A helical minibinder against a bacterial MIP18 family-like protein

A tryptophan set in a loop is the most distinctive residue of this site on a bacterial MIP18 family-like domain-containing protein. It shares the surface with aliphatic side chains, several glutamates and a pair of phenylalanines at the end of the chain. All the structures and binding outcomes described here are computed, and none has been measured.

The target sequence is: MITEDMVRAALKNVVDPEIGLDVVNLGLVYRIDILDGGKTVDIDMTLTTPACPAGPQILEQARREVMALKEVYKELENVKINLVWTPFWNPSMMSEEAREELGFF

The starting binder, 86 residues long, is: SHFELRVGGKSRLSSAEARAIFREFIAFLEREAEERDASEAELRRLFRDFMAELRKYVPPSRWRRLERAFERRFRLFLVLVRRARQ

The two are predicted to dock like this:
């Protein structure tokens, strides 16, 4: 059965082109729910700013990357990406590894 | 506006020293953006000039990784500037 860890791994393929980091390391993925025995993956994502010009592309790429898991997990039928703004994203939400790599602080 | 890269008379910087100087440079850019309302073009010019100067003190074997990290951090800085100005 599809797991949250597998979904998160797929989302690491989705890069924010403004910054050059993936959405997982940026801390843009707020919630991943596996529903209906793995038939539905429901995801809350945000963006670094409401004015992000790549926003639609990022969200569609996220949906496609997770849906691609259907090739291995046949029960997967639907992927829903919800754009949310609460809490507003800030740099402290980035992974420790990403913050260390960027020399943040 | 001018950032003076202070290397203490050294001909080469360690990675830790380069990161520390870069943190000071980011703080300088934050003041330019917040206090002097520097344009994005000016902030990019300041970053380019800083990186060109820093490169003189970093061995080529370490430069590409350092440059990539610092460029990503600068892009994040610009995202935060744009957001603050909205």
């Amino acid at each position: 059965m599809i797991t949250e860890d597998m979904v998160r791994a797929a989302l690491k393929n989705v890069v924010d082109p403004e910054i050059g980091l993936d959405v997982v390391n940026l801390g843009l993925v707020y919630r991943i729910d596996i529903l209906d025995g793995g038939k539905t993956v429901d995801i809350d994502m945000t963006l670094t700013t409401p004015a992000c010009p790549a926003g639609p592309q990022i969200l569609e790429q996220a949906r496609r990357e997770v849906m691609a898991l259907k090739e291995v997990y046949k029960e997967l039928e639907n992927v829903k990406i919800n754009l949310v703004w609460t809490p507003f994203w800030n740099p402290s939400m980035m992974s420790e590894e990403a913050r260390e790599e960027l020399g943040f602080f | 506006s001018h950032f003076e890269l202070r290397v203490g008379g050294k001909s080469r910087l360690s990675s830790a020293e380069a990161r520390a100087i870069f943190r000071e440079f980011i703080a300088f850019l934050e003041r330019e953006a917040e206090e002097r309302d520097a344009s994005e073009a000016e902030l990019r010019r300041l970053f380019r000039d800083f990186m060109a100067e820093l490169r003189k003190y970093v061995p080529p074997s370490r430069w590409r990784r350092l440059e990539r990290a610092f460029e990503r951090r600068f892009r994040l800085f610009l995202v935060l500037v744009r957001r603050a100005r909205q």

The binder meets the target mainly through helix 3. Its L76 lies against the tryptophan, target W89, and against target M94 and F104, while V79 covers target I19 and L80 rests on target P91. Arginines at binder positions 72, 73, 75, 82 and 83 flank these hydrophobic residues, and R23 reaches in from helix 1. All mutations are in the binder. Each design is made from, and compared with, the current lead, which at first is the starting sequence.

L80Y/R82Y places two tyrosines near the end of helix 3, and computed binding goes down sharply. In the lead, L80 touches target P91 and R82 forms a salt bridge with target E18. Tyrosine is bulkier than leucine and lacks the charge of arginine, so either mutation could be responsible, but no reliable complex is predicted to show which.

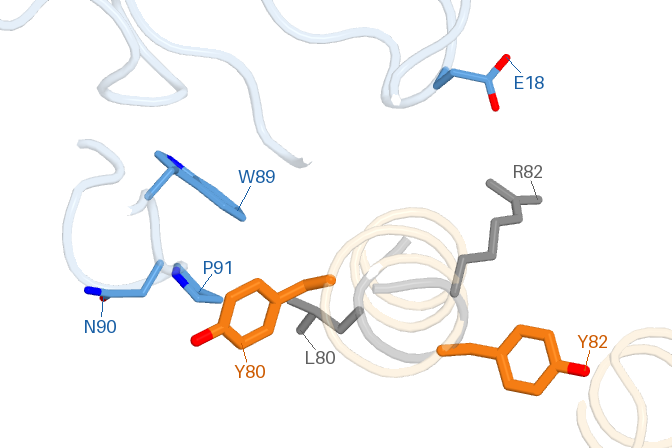
L80Y/R82Y beside target E18, W89 and P91, with old side chains in gray, new ones in orange and target residues in blue. Dashes in these pictures mark polar contacts in a single prediction; the text counts only contacts that most of the models share.

L46Y/E71R, in helices 2 and 3, leaves predicted binding about where it was. Neither position makes a lasting contact with the target before or after mutation, which fits the neutral result. The pair is not kept.

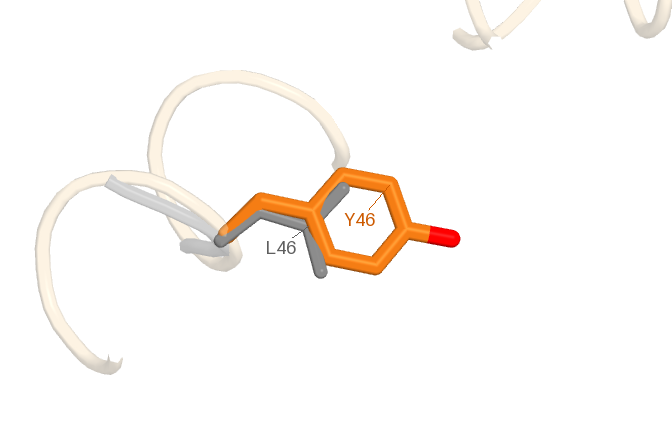
L46Y, with no target residue near enough to draw.

R72V/R73F replaces adjacent arginines on helix 3 and is disfavored by the calculation. R72 hydrogen bonds to the backbone of target G20, pairs with target E101, and lies along target L21 and L102. Valine retains only the leucine contacts. At position 73, phenylalanine keeps target F104 but exchanges target L102 for F105. New contacts to target L102 from binder R19 and A69 apparently do not make up for the losses.

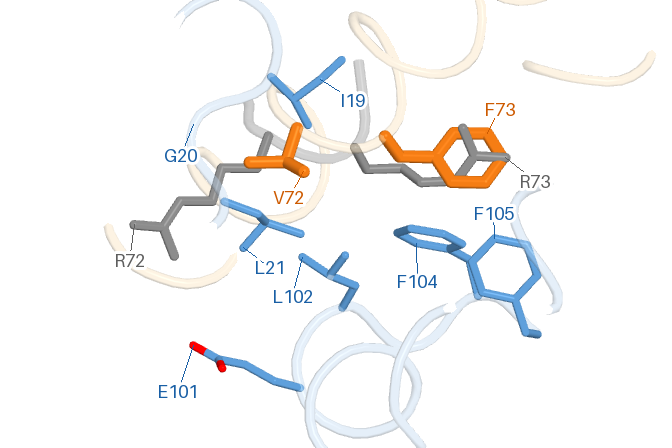
R72V/R73F among target G20, L21, E101, L102, F104 and F105.

For V79I/R83Y, also on helix 3, the predicted effect is strongly negative. R83 ordinarily hydrogen bonds to the backbone of target T48 and W89 while leaning on target T49. Tyrosine cannot reproduce the multiple donors of a guanidinium group, and isoleucine may crowd target I19. Both explanations are inferences, since the variant cannot be placed on the target with confidence.

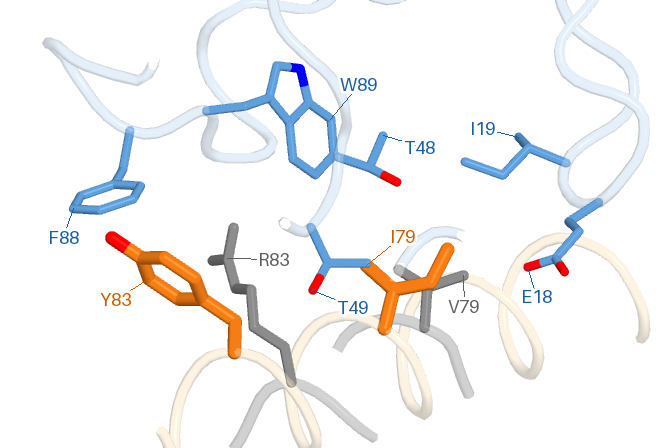
V79I/R83Y near target I19, T48, T49 and W89.

R23H/Q86I is a poorer predicted binder. R23 lies against target F105 and hydrogen bonds to its backbone, whereas the shorter histidine only grazes it. The terminal residue 86 brushes target T49 and A51 in either form. The clearer loss is thus on helix 1, although binder L80 also parts from target P91.

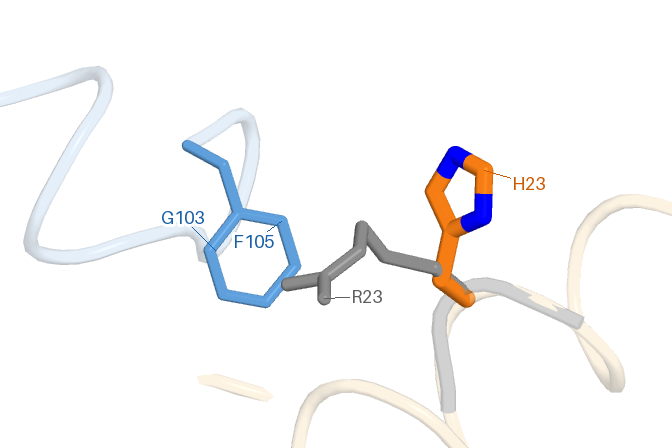
R23H beside target G103 and F105.

With R23F/R83L, computed binding falls steeply. Both arginines donate hydrogen bonds to the target backbone, and neither hydrophobic side chain can do so. That loss plausibly explains why no dependable binding mode emerges.

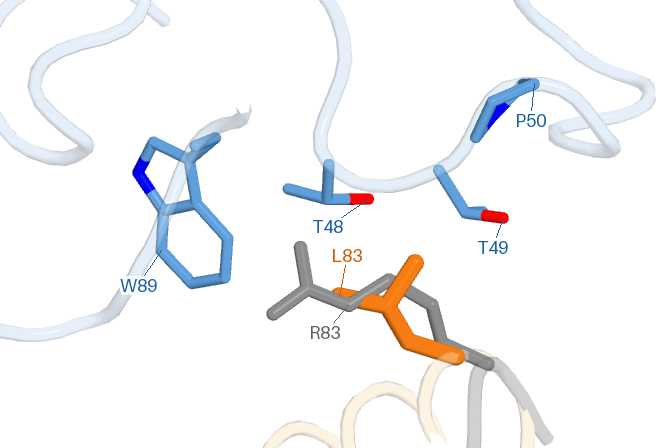
R83L with target T48, T49, P50 and W89.

R72I/R73Y comes out about level with the current lead and is not adopted. I72 touches target L102 and Y73 touches target F104, while the polar bonds of R72 disappear. Binder F22 and F70 now reach target F104 as L76 leaves it, A69 meets target L102, and R23 loses its hydrogen bond. The gains and losses seem to cancel.

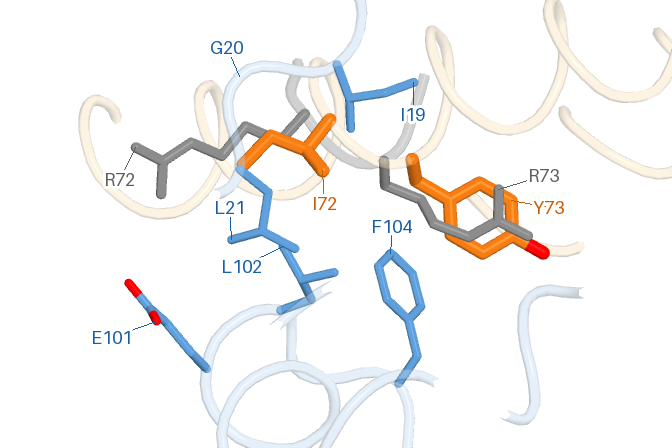
R72I/R73Y among target G20, L21, E101, L102 and F104.

R23Q/R83S is heavily disfavored by the calculation, which finds no convincing complex. Glutamine and serine can donate hydrogen bonds, but both are neutral and shorter than arginine. Polarity alone appears insufficient at one or both of these backbone-binding positions.

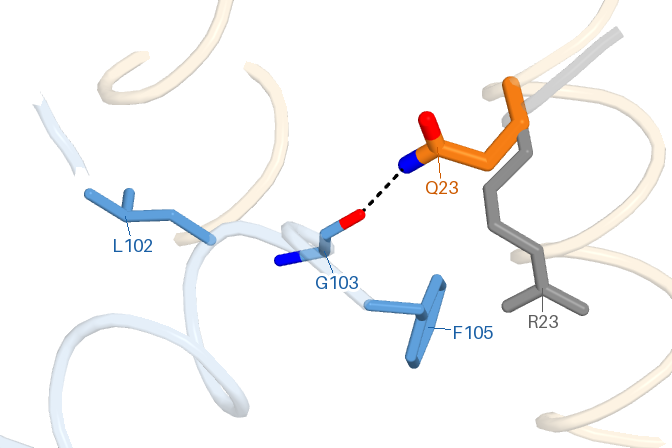
R23Q near target L102, G103 and F105.

D37G/R72I combines a loop mutation with one on helix 3, and computed binding goes up greatly. I72 sits against target G20 and L102, a nonpolar patch suited to a branched aliphatic side chain. Target E101, formerly paired with R72, now forms salt bridges with binder R19 and R65, and L76 gains target I19. R23 gives up its hydrogen bond and R75 its contact with target E18. Residue 37 stays clear of the target, but glycine could ease the loop conformation, so the credit belongs to the pair. This design becomes the current lead.

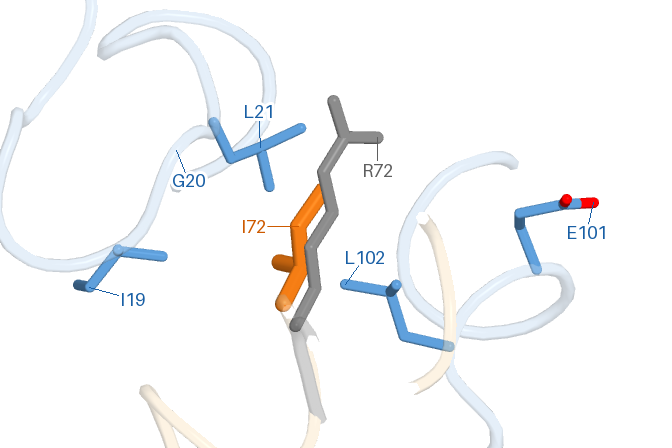
R72I beside target I19, G20, L21, E101 and L102.

I26M/K56R, in helices 1 and 2, has no appreciable predicted effect. Both positions remain outside the interface. Binder R23 slips off target F105 at no evident cost, and the lead stands.

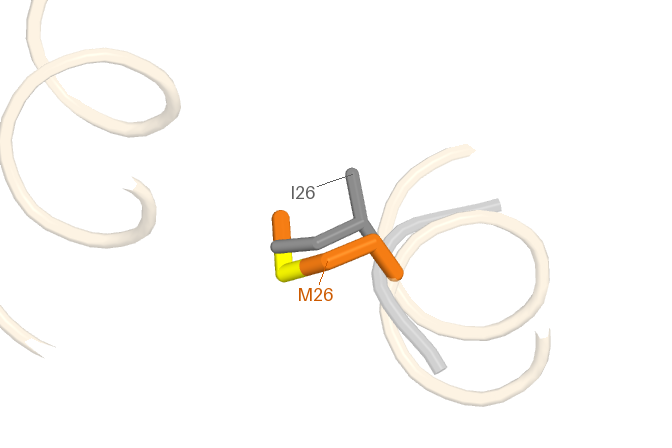
I26M, with no target residue in drawing range.

A69G/L76F, on helix 3, gives a much poorer predicted binder. L76 fits among target I19, W89, M94 and F104. Phenylalanine loses target W89 and picks up L102, while glycine at 69 gives up the contact with target E101. The binder shifts, and both salt bridges to that glutamate break. The ring may be too large for the original arrangement, and glycine may also weaken the helix.

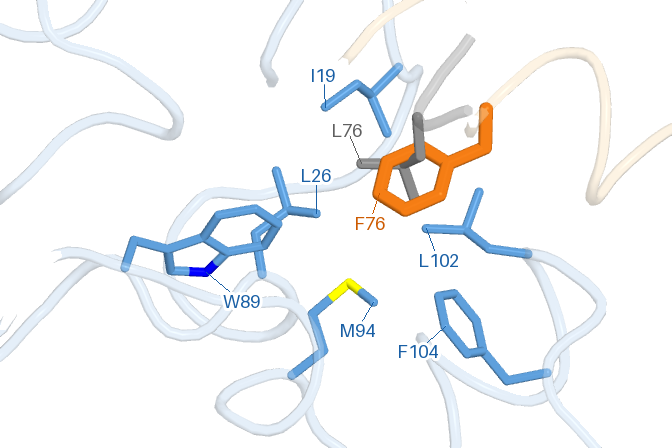
L76F among target I19, W89, M94, L102 and F104.

R68E/R83E reverses two charges on helix 3, and the predicted effect is large and negative. R68 has only a glancing contact with target G20 to lose. E83 hydrogen bonds to target T49, but a carboxylate cannot donate to the backbone carbonyls of target T48 and W89. Binder R82 regains its salt bridge to target E18 without rescuing the design.

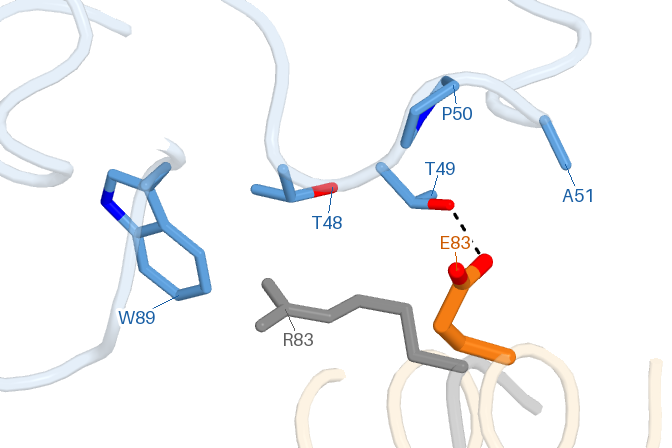
R83E near target T48, T49, A51 and W89.

The aromatic pair I72F/L76W sends computed binding far down. F72 leaves target G20 and spreads over target I19, W89 and F104, where L76 used to sit, while W76 moves toward target P91. In this displaced complex, binder R75 and V79 both lose target I19. The large rings seem to gain their contacts by pushing the helix out of register.

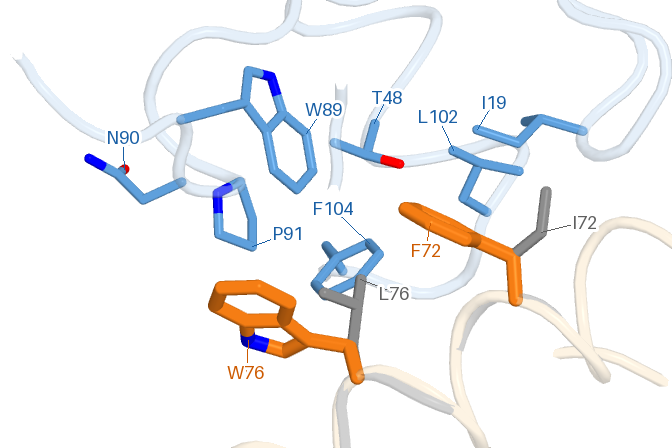
I72F/L76W with target I19, W89, P91, L102 and F104, the old binder overlaid on the new pose.

R19K/R83V, in helices 1 and 3, is disfavored by the calculation. Lysine keeps the positive charge but not the salt bridge to target E101. Valine makes neither of the backbone hydrogen bonds of R83 and scarcely reaches target T49, which binder V79 also loses. Each mutation removes a polar link, so both may contribute.

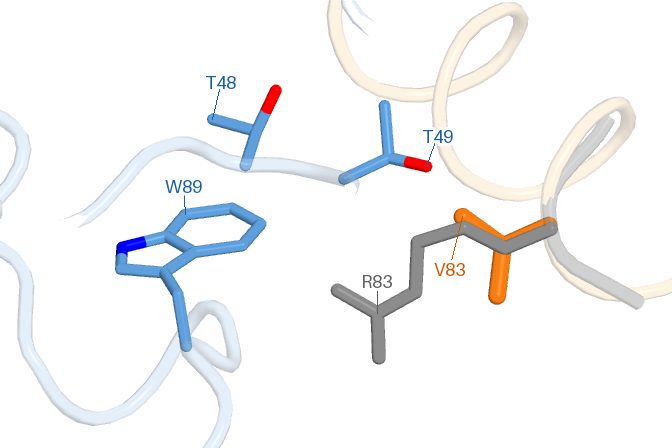
R83V beside target T48, T49 and W89.

I72A/R83M lowers computed binding severely, leaving no trustworthy model of the complex. Alanine would remove most of the side chain that meets target G20 and L102. Methionine approaches arginine in length but has none of its side-chain donors for the target backbone.

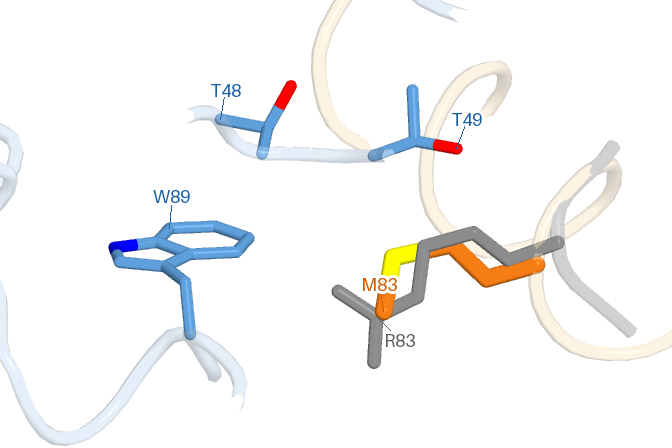
R83M with target T48, T49 and W89.

S15E/E53R alters charges on helices 1 and 2, and the predicted effect is positive. Neither position engages the target steadily in either form, so direct contacts do not explain the gain. An effect on helix stability or overall charge distribution is possible. The design becomes the current lead, with D37G/R72I retained.

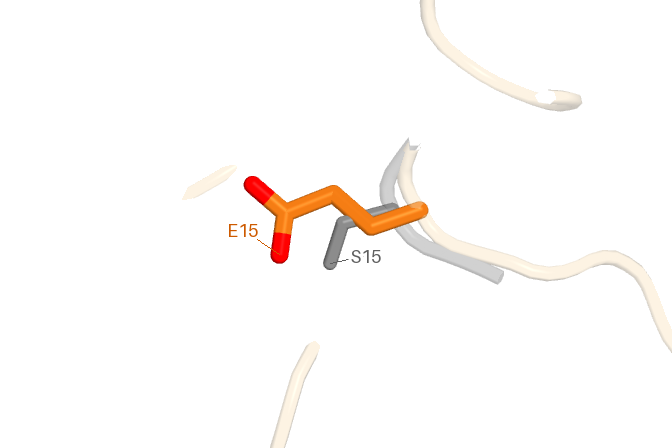
S15E, with no target residue close enough to show.

R73L/Q86M yields a poorer predicted binder. L73 preserves the contacts with target L102 and F104, and M86 settles against target A51. Elsewhere, however, binder R19 and R65 lose their salt bridges to target E101, which pairs with R68 instead, and R19 moves its backbone hydrogen bond from target E101 to L102. This rearrangement may outweigh the added nonpolar contact.

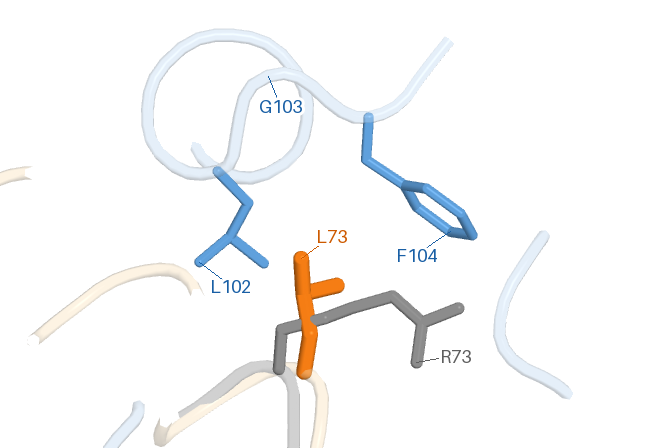
R73L near target L102, G103 and F104.

R65Y/R73D, on helix 3, is strongly disfavored by the calculation, and its placement on the target is uncertain. Tyrosine cannot replace the salt bridge from R65 to target E101. Aspartate would bring a short, negatively charged side chain up to target L102 and F104, probably a poor substitute for the long aliphatic stem of arginine.

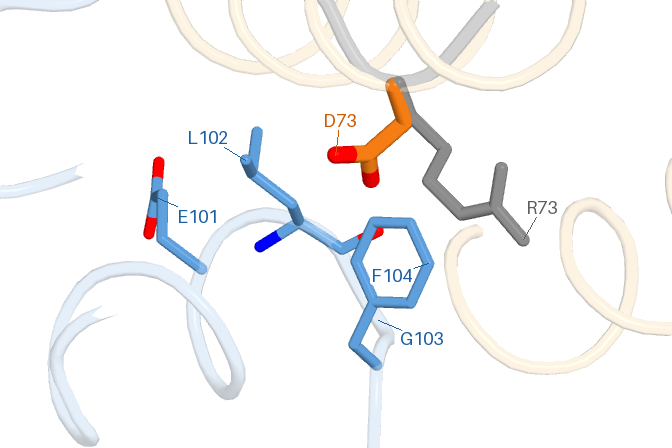
R73D beside target E101, L102 and F104, the variant overlaid on the earlier design's pose.

The best design overall is S15E/D37G/E53R/R72I, a far better predicted binder than the start, with a confidently modelled interface. Its sequence is: SHFELRVGGKSRLSEAEARAIFREFIAFLEREAEERGASEAELRRLFRDFMARLRKYVPPSRWRRLERAFEIRFRLFLVLVRRARQ

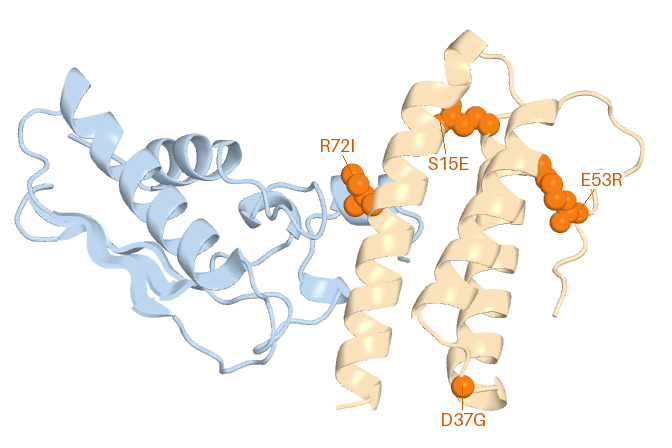
The whole final complex, with the target in pale blue, the binder in pale orange and side chains that differ from the start as orange spheres.

Against this target, the predictions favor a helix with a stripe of medium-sized aliphatic side chains: I72 on target G20 and L102, L76 among target I19, M94 and F104, V79 on target I19 and T49, and L80 on target P91. Around that stripe they favor arginines. R83 bonds to the backbone of target T48 and W89, R19 and R65 pair with target E101, and R73 lies across target L102 and F104.

Because the mutations come in pairs, the role of any single position remains an inference. The most consistent warning concerns R83, since every design that replaces it fares worse in the calculation, whether the substitute is aromatic, aliphatic, polar or acidic. The predictions also argue against aromatic rings at 76, alanine or phenylalanine at 72, an acid at 73, and changes that pull R19 and R65 away from target E101.